Editing an antibody Fv against an AlpA family phage regulatory protein

The target is an AlpA family phage regulatory protein from Arcobacteraceae.

Target sequence: MSDTLLKKPDILKILKIGRNKLYDIINSGDFIKPVRLPNTQIDLYSNNELQDWIQKQKEVRNKTPSFMSPNSQKREN

Starting Fv, with heavy chain (HC) and light chain (LC) each numbered sequentially: VH: QVQLVQSGAEVKKPGSSVKVSCKASGYTGTNRSIHWVRQAPGQGLEWIGYIDLDLEIIEYNQNFKDKATITADESTNTAYMELSSLRSEDTAFYFCARFKFGLDYWGQGTTVTVSS VL: DIQLTQSPSSLSASVGDRVTMSCKSSQSLISDVNGKSRLAWYQQKPGKAPKLLIYWADTLESGVPSRFSGSGSGTDFTLTISSLQPEDIATYYCHQWNNGYTFGGGTKLEIK

The two are predicted to dock like this:
């Protein structure tokens, strides 16, 4: 297995999103759960699970009508 | 549970600098961001900037970009804000606050007085 | 940058009155993730730090009395106190985090 653990800055970079959107996604309850290593207070995230989550978003897009909410056209930070 | 305790009042001369501390305790979550807010006497609230230790980001209000420097010491759970080249209009209350869907926990405030 | 305009700048009301105050944003504050507005309300009493009352425009912070409520979406927001109490003497601020972090100018509430 070739999984890696990501910090939140890595997730921002991979998803190409800003701080506010990342925290909204994390707190939505539909994002991947963190992995906490012993004796750390830093949330880490499986890259494999992140890629699976990305795939799930593609599936949601494919089920959503082409007139997706106008909010998806705004720039988020 | 979460407490933010700031350093004591400061009286400074114009042209000097000041460093205000904000020690956090009782953190149980992973959102380790500290914002700094200014309030001049009789005036409203003005956002200065923040440090987010989880995202490794520091951002400033454009108006404070050349005035304020925000740092943190993770080993002591303490954020710092340094104000440089102090002028009389920098006289204000300075607050630190934790952000999670708004500024939910605030320090008690630190008075900085710049007098000639 | 996003500007928040609060009105009125001050108001006076009697104990028991229903009080409303306005916050208007120069840009929409809606998150495209959850459809909620990135707006909070704070109460500040003289000499004290602000206290969070409402976040996401209409969600009451834990421990805040139920007489406080928030409404509105996008650009127009209202804070309501359903039955004014003597301890509600304060200045009230709105605050947004959609782009930058800006505060409104405040509404000073006094009791007759």
């Amino acid at each position: 297995m070739s999984d890696t653990l990501l910090k939140k800055p890595d997730i921002l970079k991979i998803l190409k999103i800003g701080r506010n959107k990342l925290y909204d996604i994390i707190n939505s309850g539909d994002f991947i759960k963190p992995v906490r290593l012993p004796n750390t207070q830093i949330d880490l995230y499986s890259n494999n699970e992140l890629q699976d989550w990305i795939q799930k978003q593609k599936e949601v897009r494919n089920k959503t009508p082409s007139f997706m909410s106008p909010n998806s056209q705004k720039r988020e930070n | 549970q979460v407490q933010l305790v700031q350093s004591g009042a400061e009286v400074k001369k114009p042209g000097s600098s000041v460093k205000v501390s904000c020690k956090a305790s009782g953190y149980t979550g992973t959102n380790r961001s500290i914002h700094w807010v200014r309030q001049a006497p009789g005036q409203g609230l003005e956002w200065i900037g923040y440090i987010d230790l989880d995202l490794e980001i520091i951002e400033y209000n454009q108006n404070f970009k050349d005035k304020a420097t925000i740092t943190a010491d993770e080993s002591t759970n303490t954020a710092y804000m340094e104000l440089s080249s102090l002028r009389s209009e920098d006289t204000a209350f300075y607050f630190c606050a934790r952000f999670k869907f708004g500024l939910d926990y605030w320090g008690q405030g630190t008075t900085v007085t710049v007098s000639s | 940058d996003i500007q928040l305009t609060q009105s009125p700048s001050s108001l006076s009301a009697s104990v028991g009155d229903r009080v409303t105050m306005s916050c208007k944003s120069s840009q929409s504050l809606i998150s495209d993730v959850n459809g909620k507005s990135r707006l909070a309300w704070y109460q500040q009493k003289p000499g004290k730090a602000p206290k969070l009352l409402i976040y996401w425009a209409d969600t009451l912070e834990s421990g805040v009395p139920s007489r406080f409520s928030g409404s509105g979406s996008g650009t127009d927001f209202t804070l309501t106190i359903s039955s004014l109490q003597p301890e509600d003497i304060a200045t009230y601020y709105c605050h947004q985090w959609n782009n930058g972090y800006t505060f409104g100018g405040g509404t000073k509430l006094e009791i007759k």

Every structure and every effect on binding described here is a computed prediction, not a measurement.

The first trial changes HC asparagine 31 to glutamate and HC phenylalanine 101 to glutamate, and together the edits are predicted to stabilize the complex. In CDR-H1, HC Glu31 rests against target Tyr23, which the asparagine only grazed. In CDR-H3, HC Glu101 lies against target Asn27, as the phenylalanine did. Two backbone hydrogen bonds also appear, from HC Thr30 to target Lys8 and from LC Asn98 to target Asn20. The fit seems closer, although neither edit can be credited alone. This design becomes the baseline, the best so far, on which further edits are made and judged.

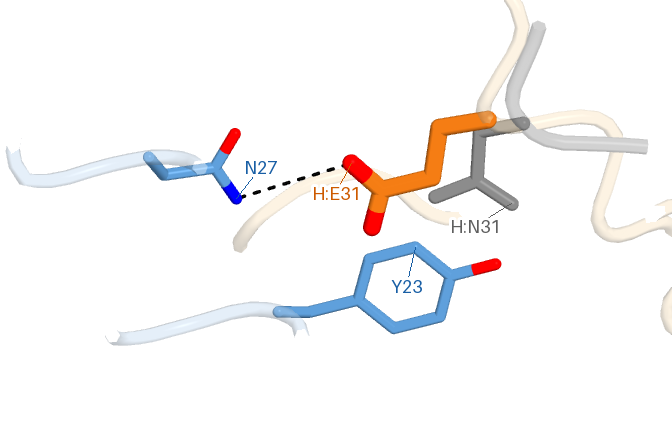
HC asparagine 31 to glutamate near target Tyr23 and Asn27, with the old side chain gray, the new one orange and target residues blue. In every panel, a dashed line is a polar contact in that particular model; some don't hold up in repeat predictions, and the text doesn't count them.

The second trial, HC glycine 29 to leucine in CDR-H1, is expected to hurt badly. The glycine brushes target Arg36, whereas the leucine finds no lasting partner. HC Thr30 loses its backbone bond to target Lys8, and HC Glu31 and HC Asp52 stop packing against target Tyr23. Glycine allows backbone shapes that other residues resist, so the loop may need it to place its neighbors.

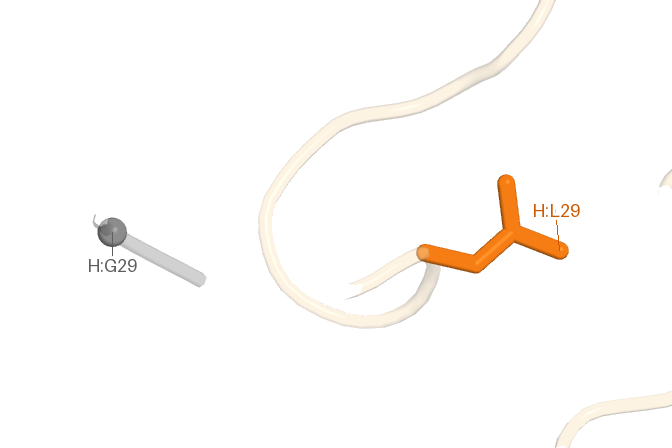
HC glycine 29 to leucine, with the old binder laid onto the new pose and no target residue near enough to draw.

In the third trial, HC threonine 30 to isoleucine is predicted to destabilize the complex. This CDR-H1 threonine makes two hydrogen bonds to target Lys8, one involving the backbone, and sits against target Asp43. Isoleucine keeps none of these contacts. Both side chains branch at the beta carbon, but isoleucine is larger and lacks a hydroxyl, which probably makes it a poor neighbor for these charged residues.

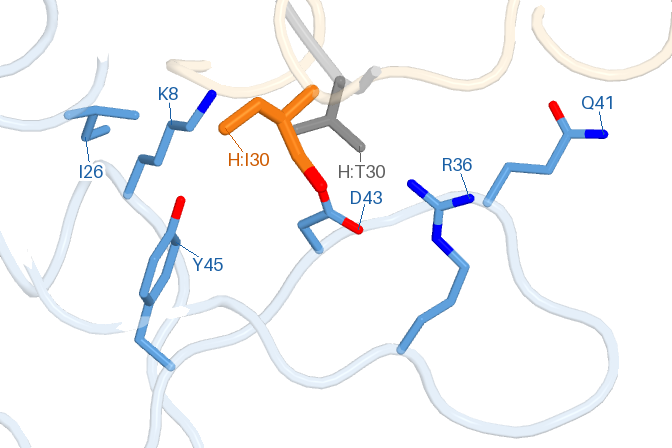
HC threonine 30 to isoleucine, with target residues including Lys8, Ile26 and Asp43.

The fourth trial changes HC serine 33 to threonine, also in CDR-H1, and is expected to make little difference. Either residue forms a hydrogen bond with target Arg19. The hydroxyl is preserved and the added methyl group appears to be tolerated without benefit, so the baseline keeps serine.

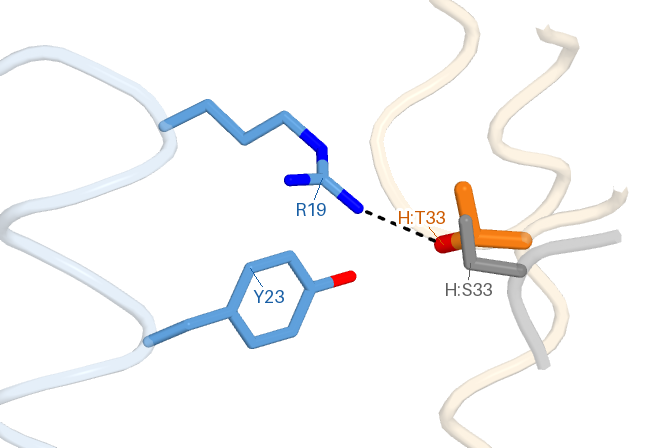
HC serine 33 to threonine, beside target Arg19 and Tyr23.

HC aspartate 52 to tyrosine, the fifth trial, is predicted to destabilize the complex severely. From CDR-H2, the aspartate forms a salt bridge with target Arg19 and both hydrogen bonds to and packs against target Tyr23. The variant cannot be placed reliably on the target, so its contacts are unknown. A large neutral ring plausibly fails to fit where a short carboxylate serves two partners.

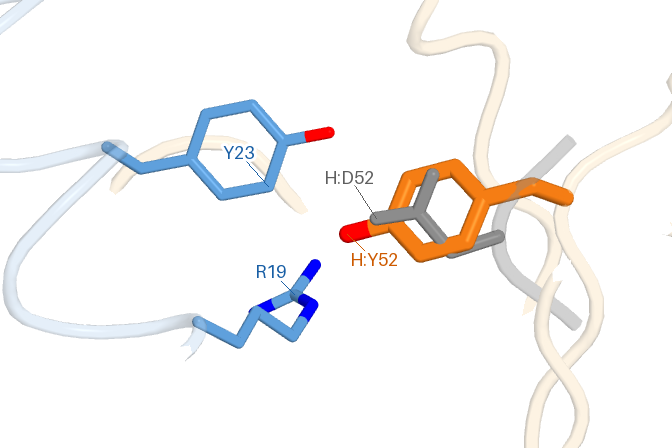
HC aspartate 52 to tyrosine, with the variant laid onto the earlier pose beside target Arg19 and Tyr23.

The sixth trial, LC tryptophan 56 to phenylalanine in CDR-L2, leaves predicted stability about the same. The tryptophan leans on target Asp24, which the smaller ring hardly reaches. HC Glu101 gains a hydrogen bond to target Asn27, while LC Asn98 loses its backbone bond to target Asn20. These changes may offset one another, and the edit is not kept.

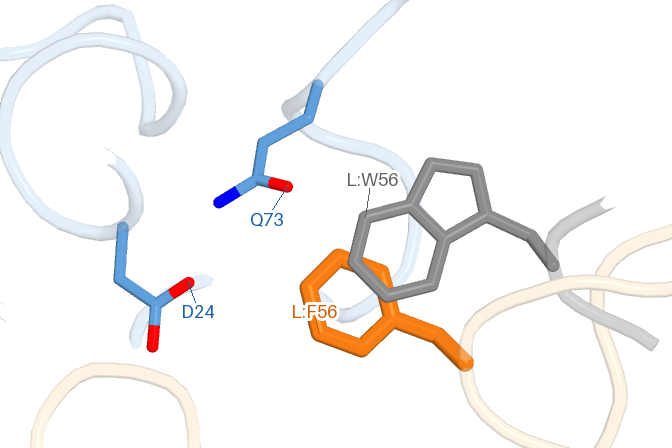
LC tryptophan 56 to phenylalanine, with target Asp24 and Gln73.

The seventh trial changes LC arginine 38 to asparagine and is expected to hurt greatly. This CDR-L1 arginine lies along target Asn20 and forms a salt bridge with target Asp24. Asparagine, shorter and uncharged, only skims that aspartate, and the binder shifts. HC Glu56 loses its salt bridge to target Lys7 and its contact with target Pro9, and LC Trp56 comes off target Asp24. New contacts from HC Leu55 to target Pro9 and from HC Glu101 to target Asn27 do not compensate. The arginine seems to help position both chains.

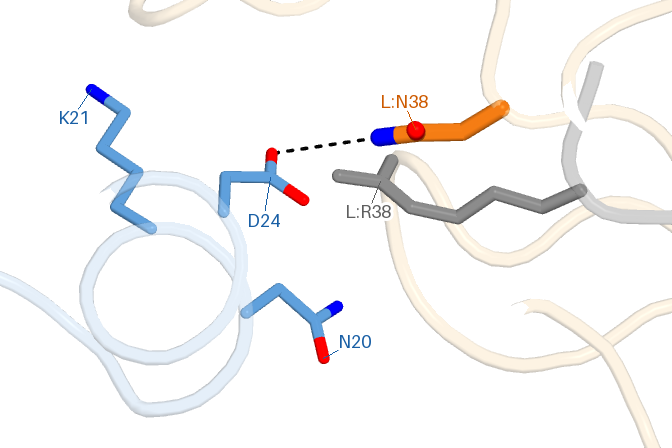
LC arginine 38 to asparagine, with target Asn20, Lys21 and Asp24.

In the eighth trial, HC threonine 30 to tyrosine is predicted to destabilize the complex. The threonine's hydrogen bonds and packing give way to glancing contacts with target Lys8, Arg36 and Asp43, and HC Asp52 no longer packs against target Tyr23. Tyrosine has a hydroxyl, but holds it far from the backbone. Taken with the isoleucine result, this suggests that the site prefers a small polar residue.

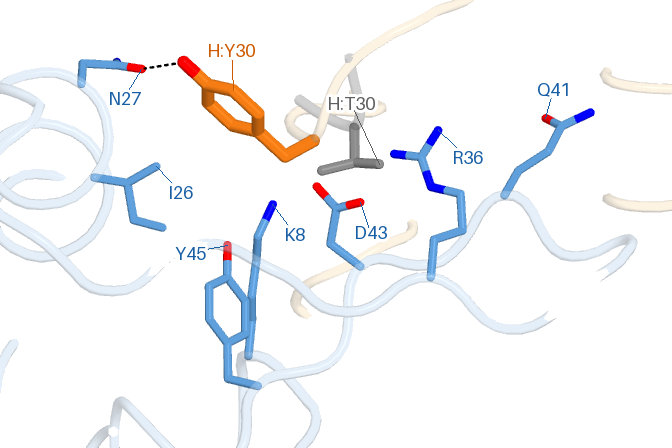
HC threonine 30 to tyrosine, with target residues including Lys8, Arg36 and Asp43.

The ninth trial, LC aspartate 32 to tyrosine in CDR-L1, is expected to hurt severely. The aspartate pairs with target Lys21 in a salt bridge, while the tyrosine makes no persistent contact. The backbone bond from LC Asn98 to target Asn20 also disappears. The edit removes a charge and adds bulk at once, so the penalty need not come from the lost bridge and may reflect difficulty in housing the ring.

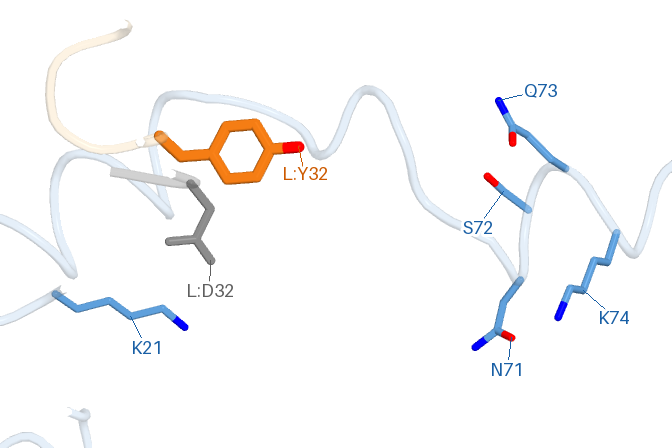
LC aspartate 32 to tyrosine, with target Lys21 and the stretch from Asn71 to Lys74.

For the tenth trial, HC aspartate 54 to tyrosine, the prediction is a strongly destabilized complex. In the baseline, this CDR-H2 aspartate has only faint contact with target Lys8, Pro9 and Tyr23, and the variant has no dependable binding geometry. Such light contacts do not explain so large an effect, though a small acidic residue may suit the space beside the lysine.

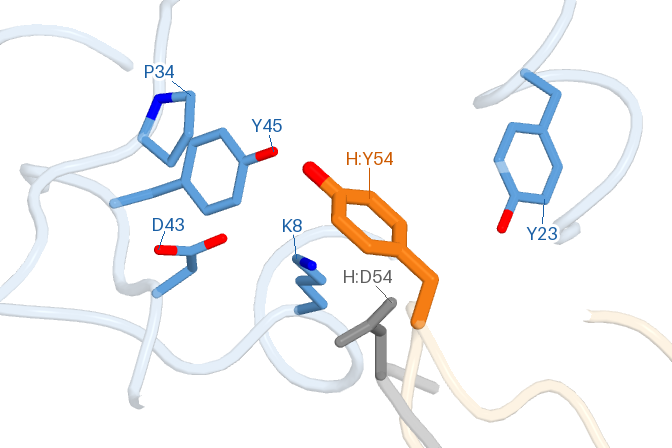
HC aspartate 54 to tyrosine, with target residues including Lys8, Tyr23 and Asp43.

The eleventh trial combines HC aspartate 54 to tryptophan with HC phenylalanine 99 to lysine, a pair expected to hurt badly. Again the binder's placement is uncertain. HC Phe99, in CDR-H3, lies at the edge of target Arg19, where a lysine could bring like charges together. The edits cannot be separated, but the result agrees with the idea that HC position 54 tolerates large rings poorly.

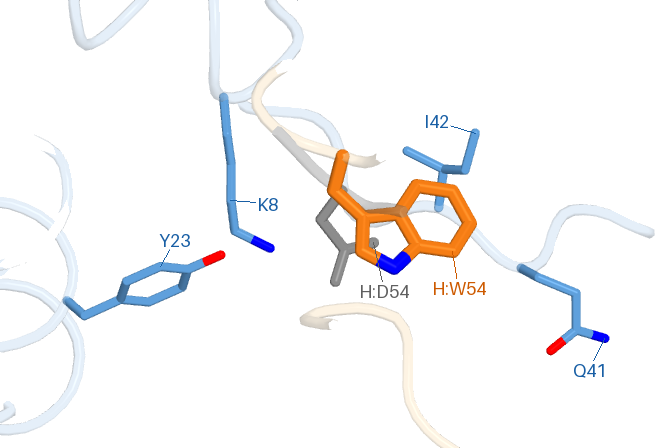
HC aspartate 54 to tryptophan, with target Lys8, Tyr23, Gln41 and Ile42.

The twelfth trial changes LC tyrosine 101 to tryptophan in CDR-L3 and is predicted to stabilize the complex. The tyrosine hydrogen bonds to target Arg19, whereas the tryptophan packs against it, and HC Phe99 now does so too. That arginine gives up its hydrogen bond with HC Ser33, its packing with HC Tyr50 and its salt bridge with HC Asp52. A broad, electron-rich indole is a good partner for a flat, positive guanidinium group, and this may outweigh the losses. The edit joins the baseline.

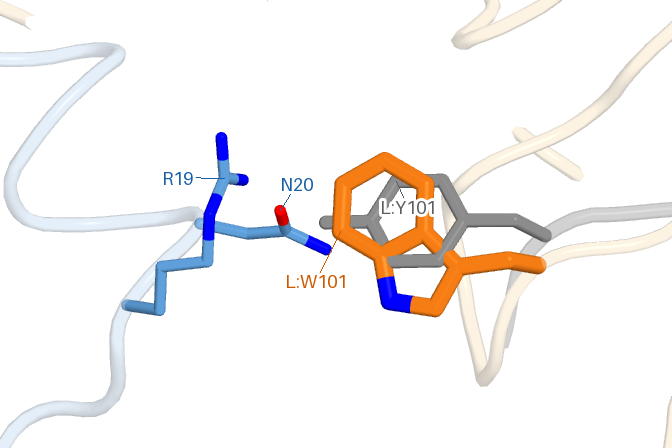
LC tyrosine 101 to tryptophan, with target Arg19 and Asn20.

In the thirteenth trial, HC arginine 32 to serine and HC phenylalanine 99 to leucine are together expected to hurt. In CDR-H1, the serine loses the arginine's marginal contact with target Gln41 and Ile42, while the leucine only grazes target Arg19. The binder shifts, and HC Tyr50 regains its packing against that arginine. However, HC Glu31 loses both the salt bridge it makes with target Arg19 in this baseline and its contact with target Tyr23, and HC Thr30 loses its backbone bond to target Lys8. Removing the aromatic ring may contribute, but either edit could be responsible.

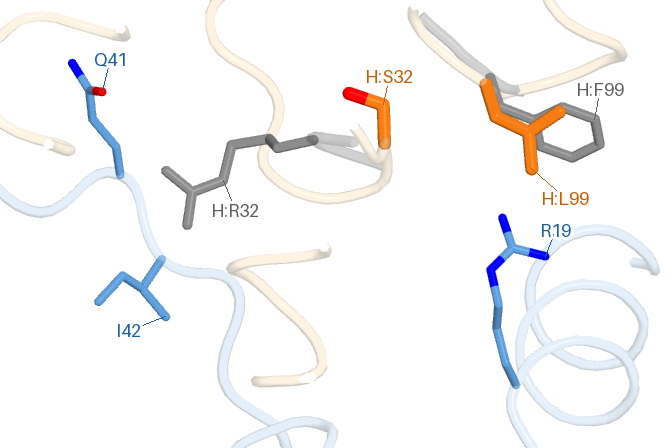
HC arginine 32 to serine and HC phenylalanine 99 to leucine, with target Arg19, Gln41 and Ile42.

The fourteenth trial, LC aspartate 32 to serine, is predicted to be roughly neutral. The salt bridge to target Lys21 fades to a slight touch, and HC Thr30 gains packing against target Asp43. The bridge therefore appears dispensable, which points to bulk as the likelier problem with tyrosine here, although the two edits are made on different baselines. The aspartate stays.

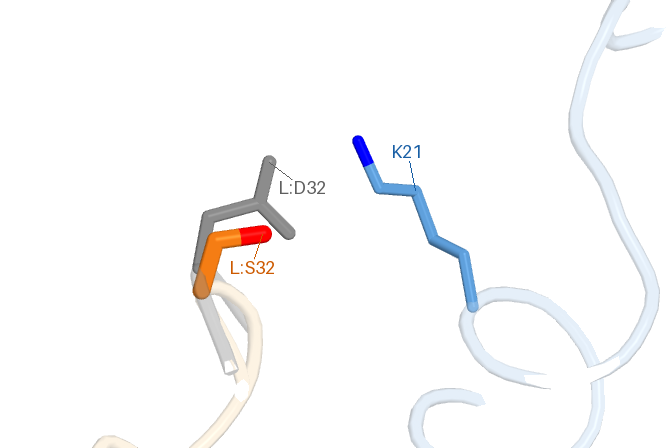
LC aspartate 32 to serine, beside target Lys21.

HC isoleucine 57 to glutamine, the fifteenth trial, is expected neither to help nor to hurt appreciably. The isoleucine has no regular contact with the target, and the glutamine only just reaches target Leu12 and Arg19. This CDR-H2 position seems peripheral, and the baseline is unchanged.

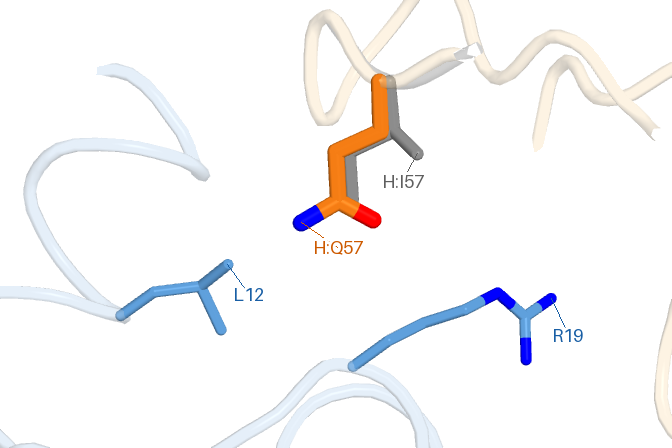
HC isoleucine 57 to glutamine, with target Leu12 and Arg19.

The sixteenth trial changes LC arginine 38 to threonine and is predicted to destabilize the complex greatly. No trustworthy arrangement of the two proteins emerges. Like asparagine, threonine lacks the length and charge with which arginine lies along target Asn20 and pairs with target Asp24, so the two results support an anchoring role for the arginine.

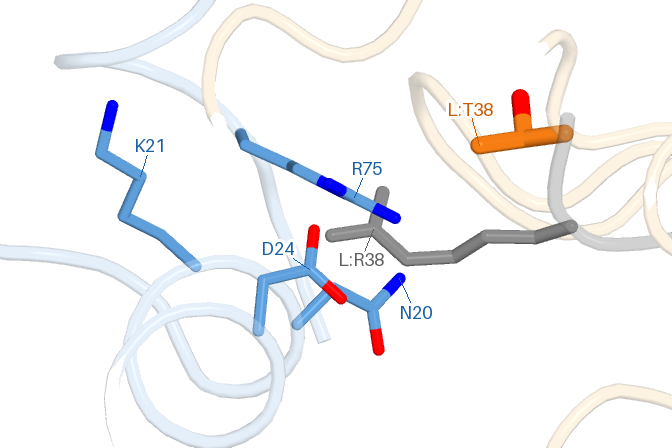
LC arginine 38 to threonine, with target Asn20, Lys21, Asp24 and Arg75.

In the seventeenth trial, HC tyrosine 50 to tryptophan in CDR-H2 is expected to hurt. The tryptophan presses against target Arg19, which the tyrosine only brushes in this baseline, but that arginine loses its salt bridge with HC Glu31 and its packing with HC Phe99. A second indole here seems to displace more useful partners.

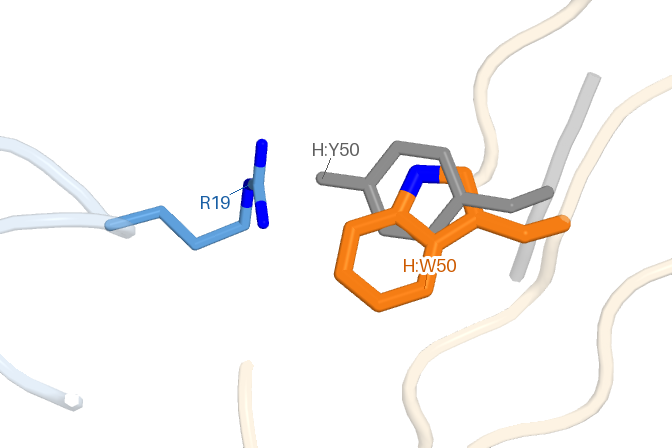
HC tyrosine 50 to tryptophan, beside target Arg19.

The eighteenth trial, HC lysine 100 to glutamine in CDR-H3, is predicted to stabilize the complex. Both side chains make only passing contact with target Asn27, so their own contacts do not explain the gain. HC Thr30, however, acquires a hydrogen bond to that asparagine. Removing the positive charge may let the neighboring loops settle more favorably, and the edit is kept.

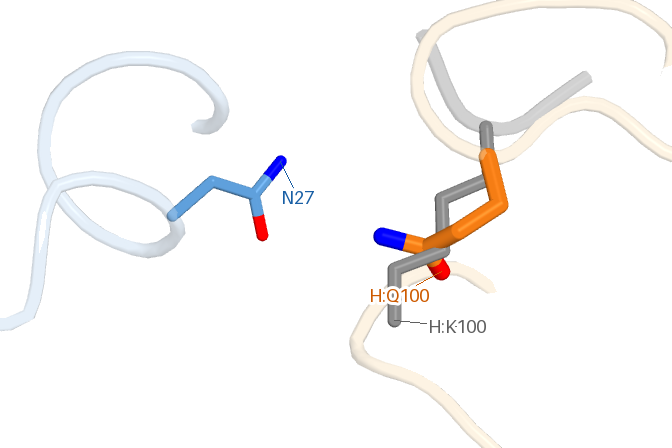
HC lysine 100 to glutamine, beside target Asn27.

This last baseline is the best design overall, and it is predicted to form a far more stable complex than the starting Fv. It carries HC asparagine 31 to glutamate, HC lysine 100 to glutamine, HC phenylalanine 101 to glutamate and LC tyrosine 101 to tryptophan.

Final sequence: VH: QVQLVQSGAEVKKPGSSVKVSCKASGYTGTERSIHWVRQAPGQGLEWIGYIDLDLEIIEYNQNFKDKATITADESTNTAYMELSSLRSEDTAFYFCARFQEGLDYWGQGTTVTVSS VL: DIQLTQSPSSLSASVGDRVTMSCKSSQSLISDVNGKSRLAWYQQKPGKAPKLLIYWADTLESGVPSRFSGSGSGTDFTLTISSLQPEDIATYYCHQWNNGWTFGGGTKLEIK

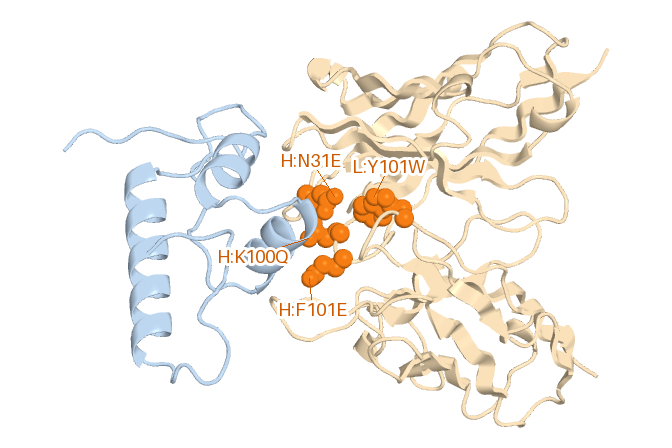
The whole final complex, with the target pale blue, the binder pale orange and the side chains that differ from the start as orange spheres.

The predictions favor a binder that grips the target helix from Arg19 to Asn27 with complementary charges and well-placed rings. Target Arg19 takes an indole from LC Trp101 and a carboxylate from HC Glu31, while target Tyr23 packs against that glutamate and hydrogen bonds with the short, acidic HC Asp52. Target Asp24 favors the long, positive LC Arg38, supported by LC Ser31, LC Val33 and LC Trp56. Target Asn20 makes backbone hydrogen bonds with LC Trp97 and LC Asn98. Near target Asn27, HC Glu101 supplies packing, and neutral glutamine is preferred to lysine at HC position 100.

Around target Lys7 and Lys8, the modelled interface uses the acidic HC Glu56 and HC Asp54. The small polar HC Thr30 links target Lys8 to Asn27, and the hydrophobic HC Leu55 sits among target Lys8, Leu12, Arg19 and Tyr23. Modest edits are tolerated at HC positions 33 and 57 and LC positions 32 and 56. The predictions argue against enlarging HC Gly29, HC Thr30 or HC Tyr50, against replacing LC Arg38 with a short neutral residue, and against putting large aromatic rings in place of HC Asp52, HC Asp54 or LC Asp32.